The target was the RNA polymerase sigma factor FecI from Sphingobium.

Target sequence: MPAATIEALYRHESRRLLRFFSRRTRHEAEAQDLMHDAFLRLSRASIEGDPLPYLFRIARNLLLSSMRRDARWRRLVSDVPVDEGSLFASPAEQSLNLEAEDVKRQYQRVIDQLPEKTRRIYLMHRLGGRTYIEIAQEMDLSVKAIEYHISAALKALVRGVDQA

Starting minibinder sequence: DDDDDDDDDEKLKDTLMKIDIFFEAMKRFQKKNGDDSGIDPDKMKQKVKDELMDINGDPEKLQLLLFRLMLFARKYSPKMHKIFLLLFIF

Computed backbone of the complex, before any changes:
Amino acid sequence: MPAATIEALYRHESRRLLRFFSRRTRHEAEAQDLMHDAFLRLSRASIEGDPLPYLFRIARNLLLSSMRRDARWRRLVSDVPVDEGSLFASPAEQSLNLEAEDVKRQYQRVIDQLPEKTRRIYLMHRLGGRTYIEIAQEMDLSVKAIEYHISAALKALVRGVDQA
Amino acid sequence: DDDDDDDDDEKLKDTLMKIDIFFEAMKRFQKKNGDDSGIDPDKMKQKVKDELMDINGDPEKLQLLLFRLMLFARKYSPKMHKIFLLLFIF
Repeated sequence: MPAATIEALYRHESRRLLRFFSRRTRHEAEAQDLMHDAFLRLSRASIEGDPLPYLFRIARNLLLSSMRRDARWRRLVSDVPVDEGSLFASPAEQSLNLEAEDVKRQYQRVIDQLPEKTRRIYLMHRLGGRTYIEIAQEMDLSVKAIEYHISAALKALVRGVDQA
Repeated sequence: DDDDDDDDDEKLKDTLMKIDIFFEAMKRFQKKNGDDSGIDPDKMKQKVKDELMDINGDPEKLQLLLFRLMLFARKYSPKMHKIFLLLFIF
């Protein structure tokens, strides 16, 4: 990905991504580290189309990996009979590799096939971090209409996996 | 402090919606592939929803609940694992 594109995305999206991590971590320093790691990983990825969906996907995977390394998560895992090596192997990189081709293709295909209004609402919520109320105000729709569109997008994503 | 904090209510509603969709997909998976697991999706859904309500917005407990659901989905089937990722991560 071109350096100028990454720099522009960082300038415009870093505050939203930091907010995403800050809501989901205990410490601001951890949130900043995860945000910067997300942009670093995005800079190394081969992205077709809009990079913003992939930025938040990377962010969510980093958050999940951070949770798995936490001692509290390790205590919960100890109640499940699992191979510890398979659970704690470099999960961030392995998660991206294992899921990159299949999940990325299914996600993109379904998103591209959504009705335009549904796709816009879904992306504003999931990637933009906007609340249903904020989206409703911006698009001059009821909160219930926003809920309907989010639900429709999620159901379409799930149906895409069912049929694959 | 009461239940009219719109951000907390919306986050809960959004998560409940995803849980509903996840377990509806599990029911469809069981219909297509037969049910030898002994797991009742409706009962497990309610148990997850009850735990979510007891969490009362605690972000660490929410992360733990979602991680446990992810482990369940991963062990249950590759399709359910993908569905978990699409609903809760992507």

Every structure and outcome here came from prediction, and none from measurement.

## Round 1

We begin with p.Lys18Gln + p.Leu86Met. The predicted effect was positive, and this became the working design. In the binder's first helix, Lys18 had sat near the target's like-charged Arg126, so neutral glutamine plausibly relieved a repulsion. In the fourth helix, Met86 kept leucine's packing against target Val103, Tyr107, Leu157 and Val161 and added Gln106, though a backbone hydrogen bond to Arg126 disappeared. The binder also shifted, and either change could have helped.

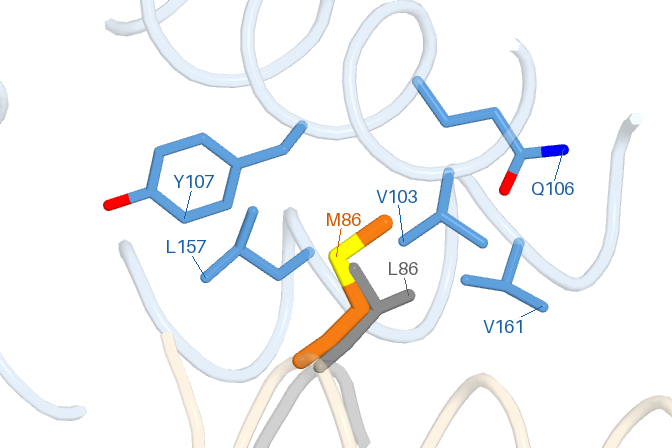
Binder change p.Leu86Met, old side chain gray and new orange, with target Val103, Gln106, Tyr107, Leu157 and Val161 in blue. These views use one predicted model apiece and draw its polar contacts as dashes; the description keeps to bonds found in a majority of the models.

## Round 2

Next came p.Phe88Met + p.Ile89Met, with an essentially neutral predicted effect, so the working design stood. Binder position 88 gave up a backbone hydrogen bond to target Arg24. Position 89, which had only grazed target Phe20, now rested against Met67 and Trp73. Gains and losses may have cancelled as the binder moved.

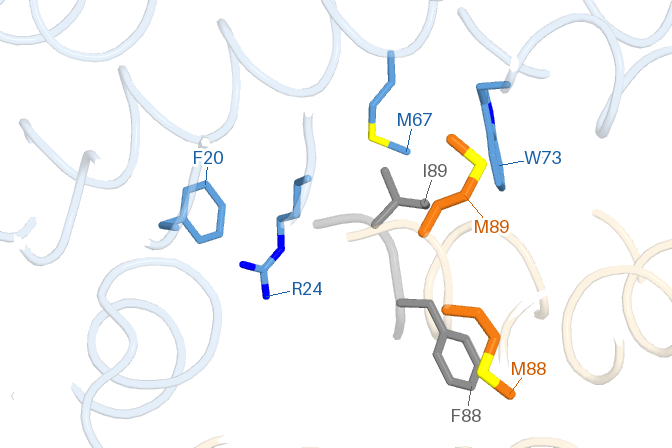
Changes p.Phe88Met + p.Ile89Met, with target Phe20, Arg24, Met67 and Trp73.

## Round 3

For p.Met17Arg + p.Glu60Asp + p.Leu87Ile, the predicted effect was negative, and the set was dropped. Binder Arg17 made a salt bridge to target Glu147 and hydrogen bonds to Tyr132 and Ser151, but lost methionine's contact with Ile150. Binder Asp60 paired with target Arg15 instead of Arg26, while position 87 let go of target Arg126 and Leu154. Perhaps the new polar contacts could not repay the lost hydrophobic packing.

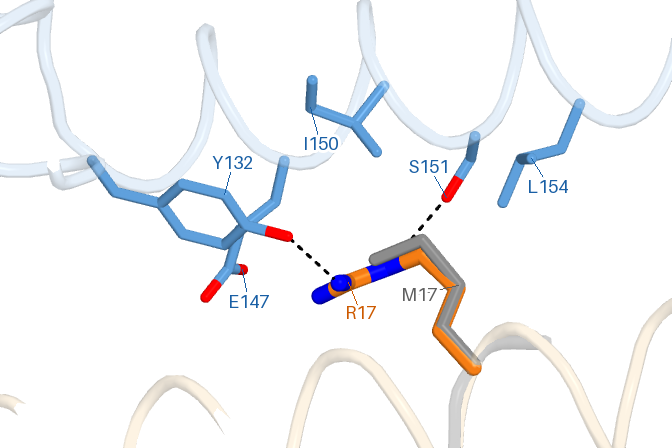
Change p.Met17Arg, old binder overlaid on the new pose, with target Tyr132, Glu147, Ile150 and Ser151.

## Round 4

The changes p.Asp7Glu + p.Ile21Thr + p.Phe90Tyr had a strongly negative predicted effect and were discarded. Binder Ile21 had covered target Leu154, Lys155 and Val158; the smaller, more polar threonine reached only Leu154. Binder Tyr90 kept target Val103 and Tyr107 and added Arg60 and Lys104, while position 7 was peripheral throughout. Thinner packing at 21 was a likely cost, though it was not isolated.

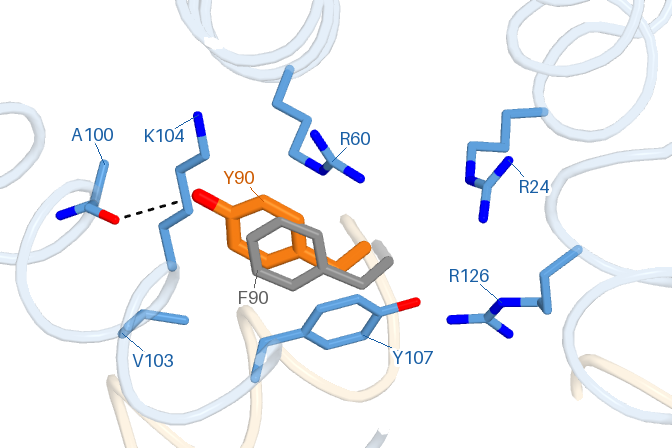
Change p.Phe90Tyr, with target Arg60, Val103, Lys104 and Tyr107.

## Round 5

With p.Asp14Asn + p.Lys75Arg + p.Phe88Leu, the prediction was strongly negative, and nothing was kept. Binder Asp14 had hydrogen-bonded to target His125 and Tyr132, whereas asparagine held only Tyr132. Binder position 75 left target Val82, and position 88 lost its backbone bond to target Arg24. A carboxylate may have suited the histidine better than an amide, although any of these losses could have mattered.

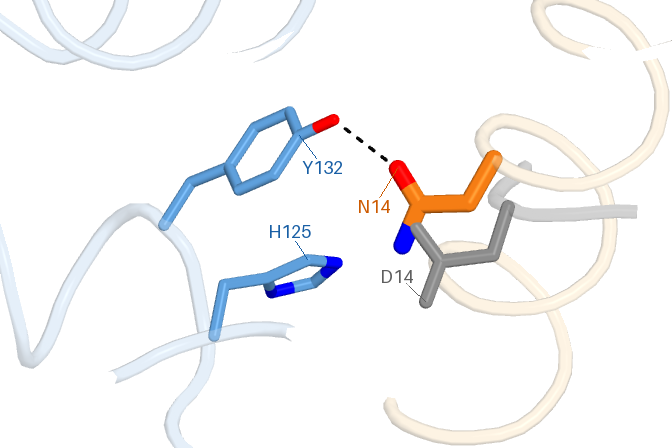
Change p.Asp14Asn beside target His125 and Tyr132.

## Round 6

The combination p.Asp7Ala + p.Leu64Phe + p.Lys75Gln came out about neutral in prediction, leaving the working design in place. Binder Leu64 had leaned on target Trp73 and Leu76, and binder Lys75 on target Val82. None of the new residues found a lasting partner, which suggested that those third-helix contacts were dispensable.

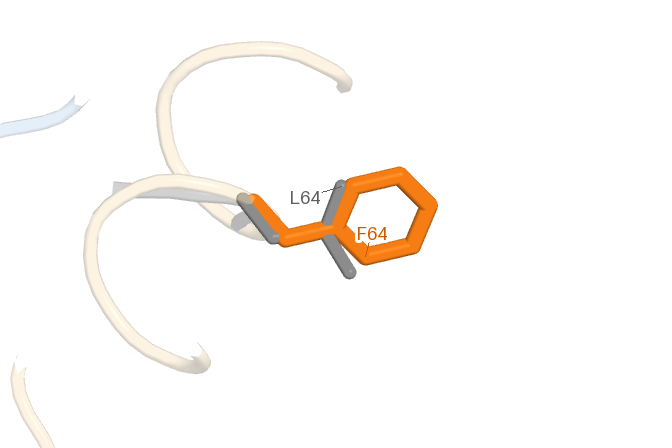
Change p.Leu64Phe, old binder overlaid on the new pose, with no target residue near enough to draw.

## Round 7

A strongly negative predicted effect followed p.Arg28Trp + p.Arg74Tyr + p.Lys82Phe, which were set aside. Binder Trp28 touched target Asp162 but could not replace arginine's salt bridge. Likewise, binder Phe82 stayed against target Val103 and Val161 but lost lysine's bridge to Asp102. Position 74 had no stable partner either way. Putting aromatic rings beside acidic groups may have been costly, even though other binder lysines picked up Asp162.

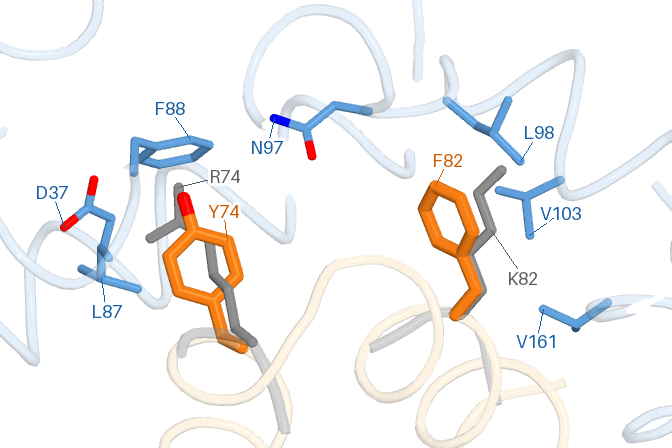
Changes p.Arg74Tyr + p.Lys82Phe, old binder overlaid on the new pose, with target residues including Val103 and Val161.

## Round 8

Then came p.Glu10Leu + p.Ile21Arg + p.Arg74Met, whose predicted effect was strongly negative; the working design stayed. The binder could not be placed reliably, so we can reason only from the old contacts. Binder Glu10 had hydrogen-bonded to the backbone of target Tyr132, which a leucine side chain cannot do. Arginine at 21 would have brought charge to the target's hydrophobic Leu154 and Val158, next to positive Lys155.

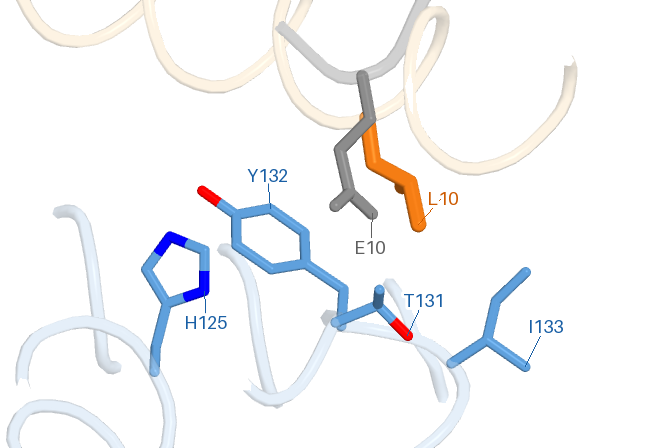
Change p.Glu10Leu, with target His125, Thr131, Tyr132 and Ile133.

## Round 9

The predicted effect of p.Lys13Ala + p.Glu60Leu + p.Arg74Gln was negative, so these went no further. Alanine removed the salt bridge from binder position 13 to target Glu147. Binder Leu60 still touched target Arg26, but without glutamate's charge pairing, and binder Gln74 merely brushed the target around Leu96. The lost salt bridges offered the simplest explanation.

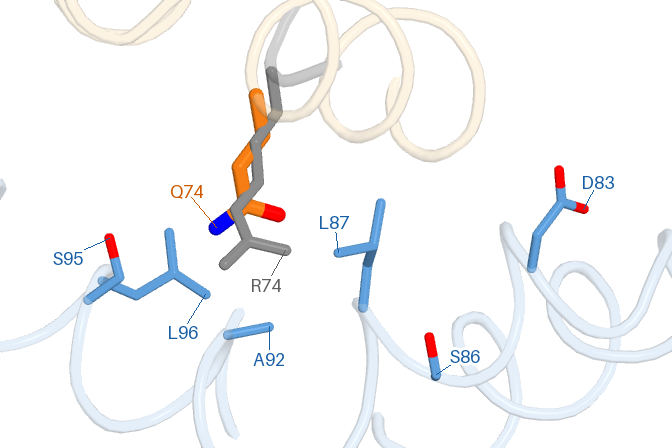
Change p.Arg74Gln near target Ala92, Ser95 and Leu96.

## Round 10

The pair p.Lys82Ala + p.Leu87Ala gave a strongly negative prediction and was not retained. Binder Ala82 kept target Val161 but lost Val103 and the salt bridge to Asp102. Binder Ala87 preserved the backbone bond to target Arg126 but no longer reached Leu154 or Val158. The fourth helix apparently needed larger side chains at one or both positions.

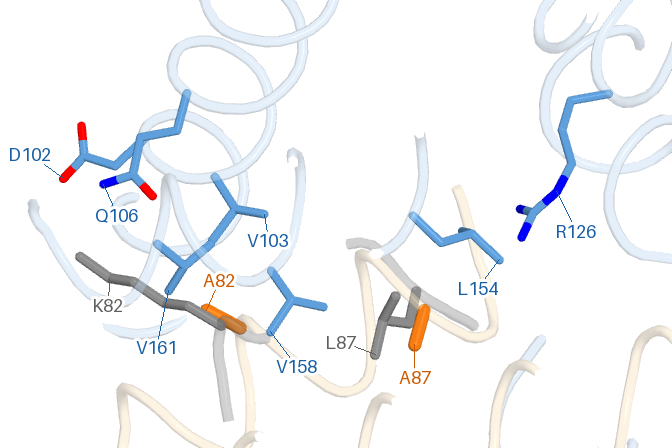
Changes p.Lys82Ala + p.Leu87Ala, with target Asp102, Val103, Arg126, Leu154, Val158 and Val161.

## Round 11

For p.Arg68Phe + p.Met70Gln + p.Leu87Ile, the predicted effect was positive, making this the working design. Binder Arg68 had lacked a regular partner, whereas phenylalanine settled against the target's hydrophobic Trp73, Leu76 and Val77. Binder position 70 released target Leu64 and Phe88, and binder Ile87 kept target Arg126 and Val158 but not Leu154.

As the binder repositioned, its Lys47 and Glu51 formed salt bridges with target Asp79 and Arg72, respectively. The aromatic packing was an attractive explanation, though untested alone. Notice that p.Leu87Ile had also been part of the negative third round.

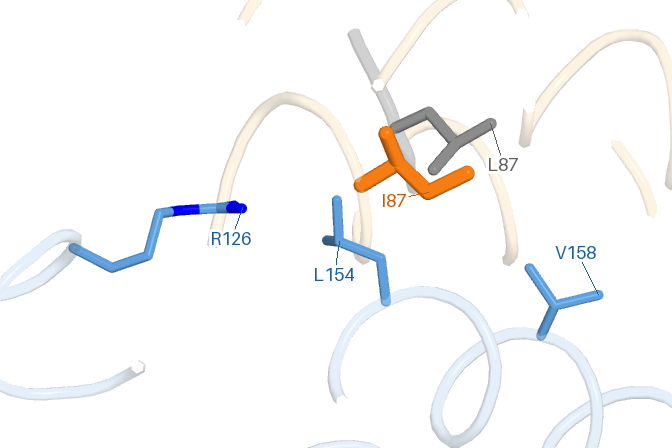
Change p.Leu87Ile beside target Arg126, Leu154 and Val158.

## Round 12

On that background, p.Asp14Ile + p.Arg74Leu + p.Lys75Tyr had a negative predicted effect and were dropped. Binder Ile14 lay against target His125 and Tyr132 without aspartate's hydrogen bonds. Binder Leu74 removed a like-charge encounter with target Arg60 and touched Leu96, while binder Tyr75 exchanged target Leu87 for Leu64 and Phe88. The missing hydrogen bonds may have outweighed the added packing.

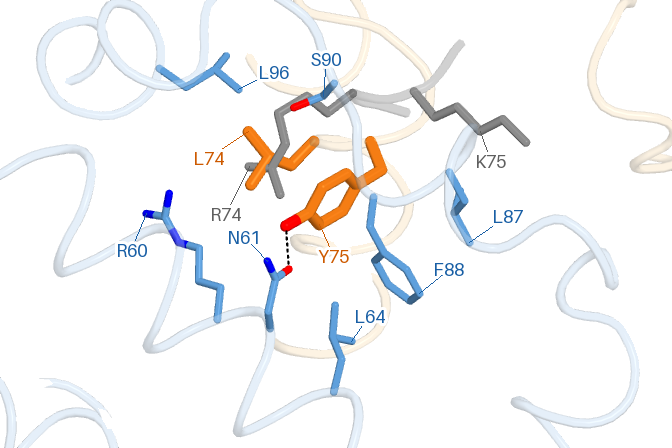
Changes p.Arg74Leu + p.Lys75Tyr, with target Arg60, Leu64, Leu87, Phe88 and Leu96.

## Round 13

With p.Phe72Tyr + p.Lys75Ala, the prediction was roughly neutral, and the working design held. Binder position 72, previously unengaged, reached target Val80, while position 75 lost target Leu87. Nearby, binder Phe68 traded target Trp73 for Val80. It looked like an even exchange.

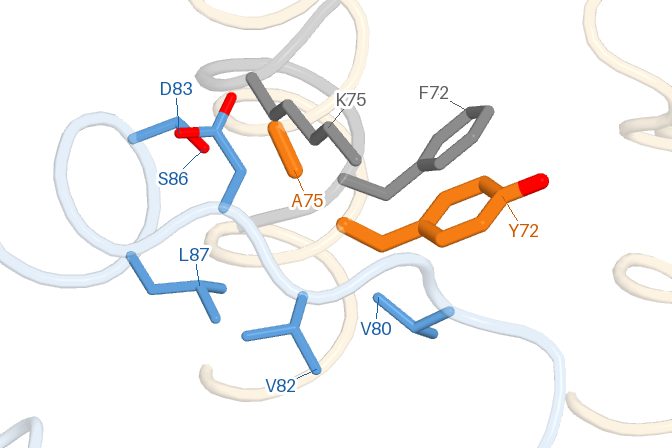
Changes p.Phe72Tyr + p.Lys75Ala, with target Val80, Val82 and Leu87.

## Round 14

The set p.Asp2Tyr + p.Asp14Asn + p.Lys82Tyr was strongly negative in predicted effect and was left behind. Binder position 2 stayed off the target, and Asn14 again lost the hydrogen bond to target His125. Binder Tyr82 retained target Val103 and Val161 and gained a hydrogen bond to Glu99. The working design's Lys82 already lacked its bridge to target Asp102, so that loss could not explain this result. Position 14 was the more visible suspect, without clearing tyrosine.

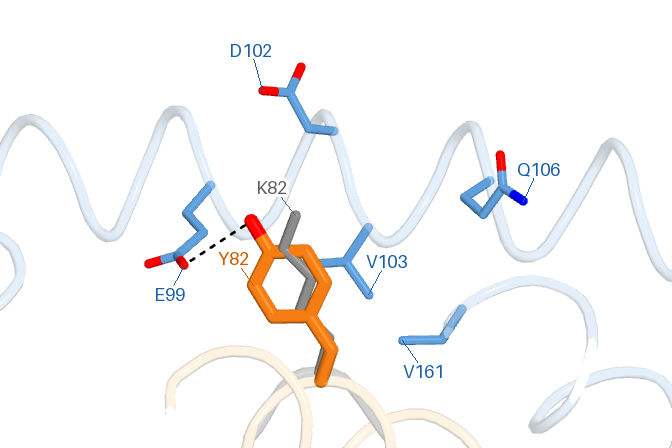
Change p.Lys82Tyr, with target Glu99, Asp102, Val103 and Val161.

## Round 15

Next, p.Lys47Trp + p.Glu60Trp + p.Lys61Gln produced a near-neutral predicted effect and were not adopted. Binder Lys47 had paired with target Asp79, and binder Glu60 had touched target Arg26; neither tryptophan held a contact. Glutamine at 61 removed a positive charge near target Arg72. Either that relief compensated, or the lost contacts counted for little.

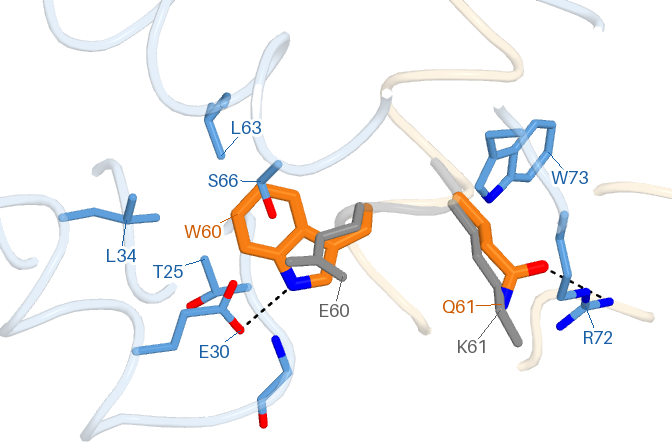
Changes p.Glu60Trp + p.Lys61Gln, old binder overlaid on the new pose, with target Arg26, Arg72 and Trp73.

## Round 16

The predicted effect of p.Gln70Met + p.Met86Phe was about neutral, so neither was carried forward. Binder position 70 remained unengaged. Binder Phe86 met the same target residues as methionine, including Val103, Tyr107, Leu157 and Val161, suggesting that this hydrophobic site accepted a ring as readily as a flexible chain.

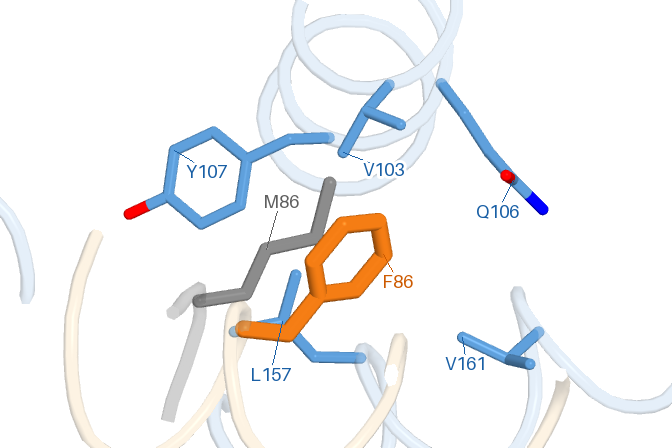
Change p.Met86Phe among target Val103, Gln106, Tyr107, Leu157 and Val161.

## Round 17

With p.Asp6Glu + p.Glu10Asp + p.Lys13Arg, the predicted effect was positive, and all entered the working design. The longer binder Glu6 reached target Ile133. Binder Asp10 kept the hydrogen bond to the backbone of target Tyr132 and added contact with His125. Binder Lys13 had by now drifted out of contact, but arginine lay against target Tyr132 and restored the salt bridge to Glu147. Every charge was conserved, so the shared benefit probably came from reach and shape.

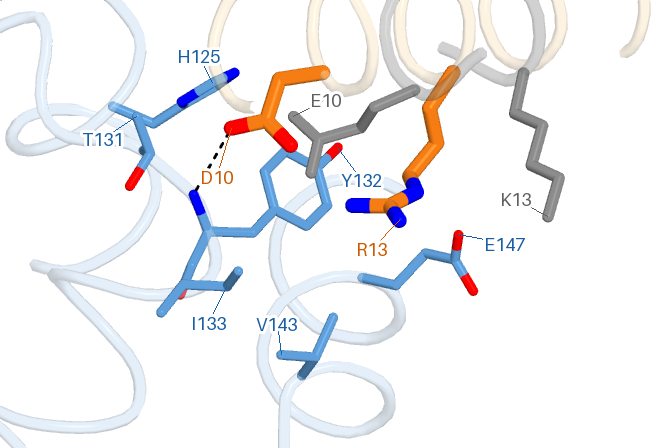
Changes p.Glu10Asp + p.Lys13Arg, with target His125, Thr131, Tyr132 and Glu147.

## What the predictions favored

The design from round 17 was the best overall. It combined the changes from rounds 1, 11 and 17, with a strongly positive predicted effect relative to the start and a confidently modelled interface.

Final sequence: DDDDDEDDDDKLRDTLMQIDIFFEAMKRFQKKNGDDSGIDPDKMKQKVKDELMDINGDPEKLQLLLFFLQLFARKYSPKMHKIFLMIFIF

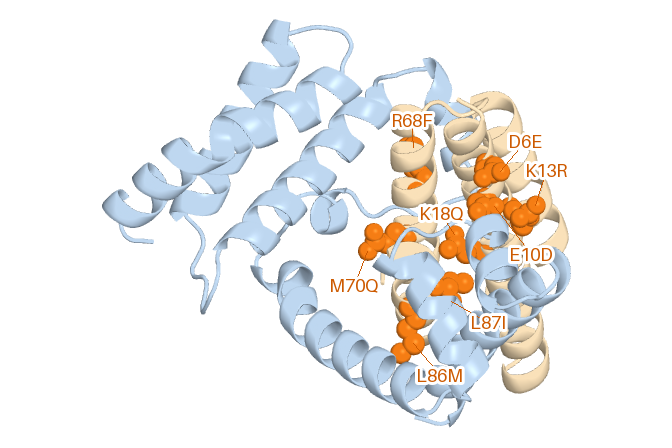
The final complex, target pale blue and binder pale orange, with side chains differing from the start as orange spheres.

Because changes always came in groups, these preferences remained inferences. Along the binder's first helix, the predictions favored acidic residues at 10 and 14 facing target His125 and Tyr132, and arginine at 13 facing target Glu147. Further along, they favored hydrophobic binder Met17 and Ile21 against target Leu154, and an uncharged residue at 18.

On the third helix, they favored phenylalanine at 68 against target Trp73, Leu76 and Val77. In and just beyond the fourth, the binder's Lys82, Ile83, methionine or phenylalanine at 86, leucine or isoleucine at 87, and Phe90 covered the target surface around Val103, Tyr107, Leu154, Val158 and Val161.

The things to avoid, by these predictions, were replacing binder Asp14 or Lys82, putting polar or charged residues at 17 or 21, and trimming 13 or 87 to alanine. Every set that replaced binder Arg74 also fared worse, though its contacts did not explain why. Above all, the predictions favored hydrophobic packing that left the first helix's hydrogen bonds intact.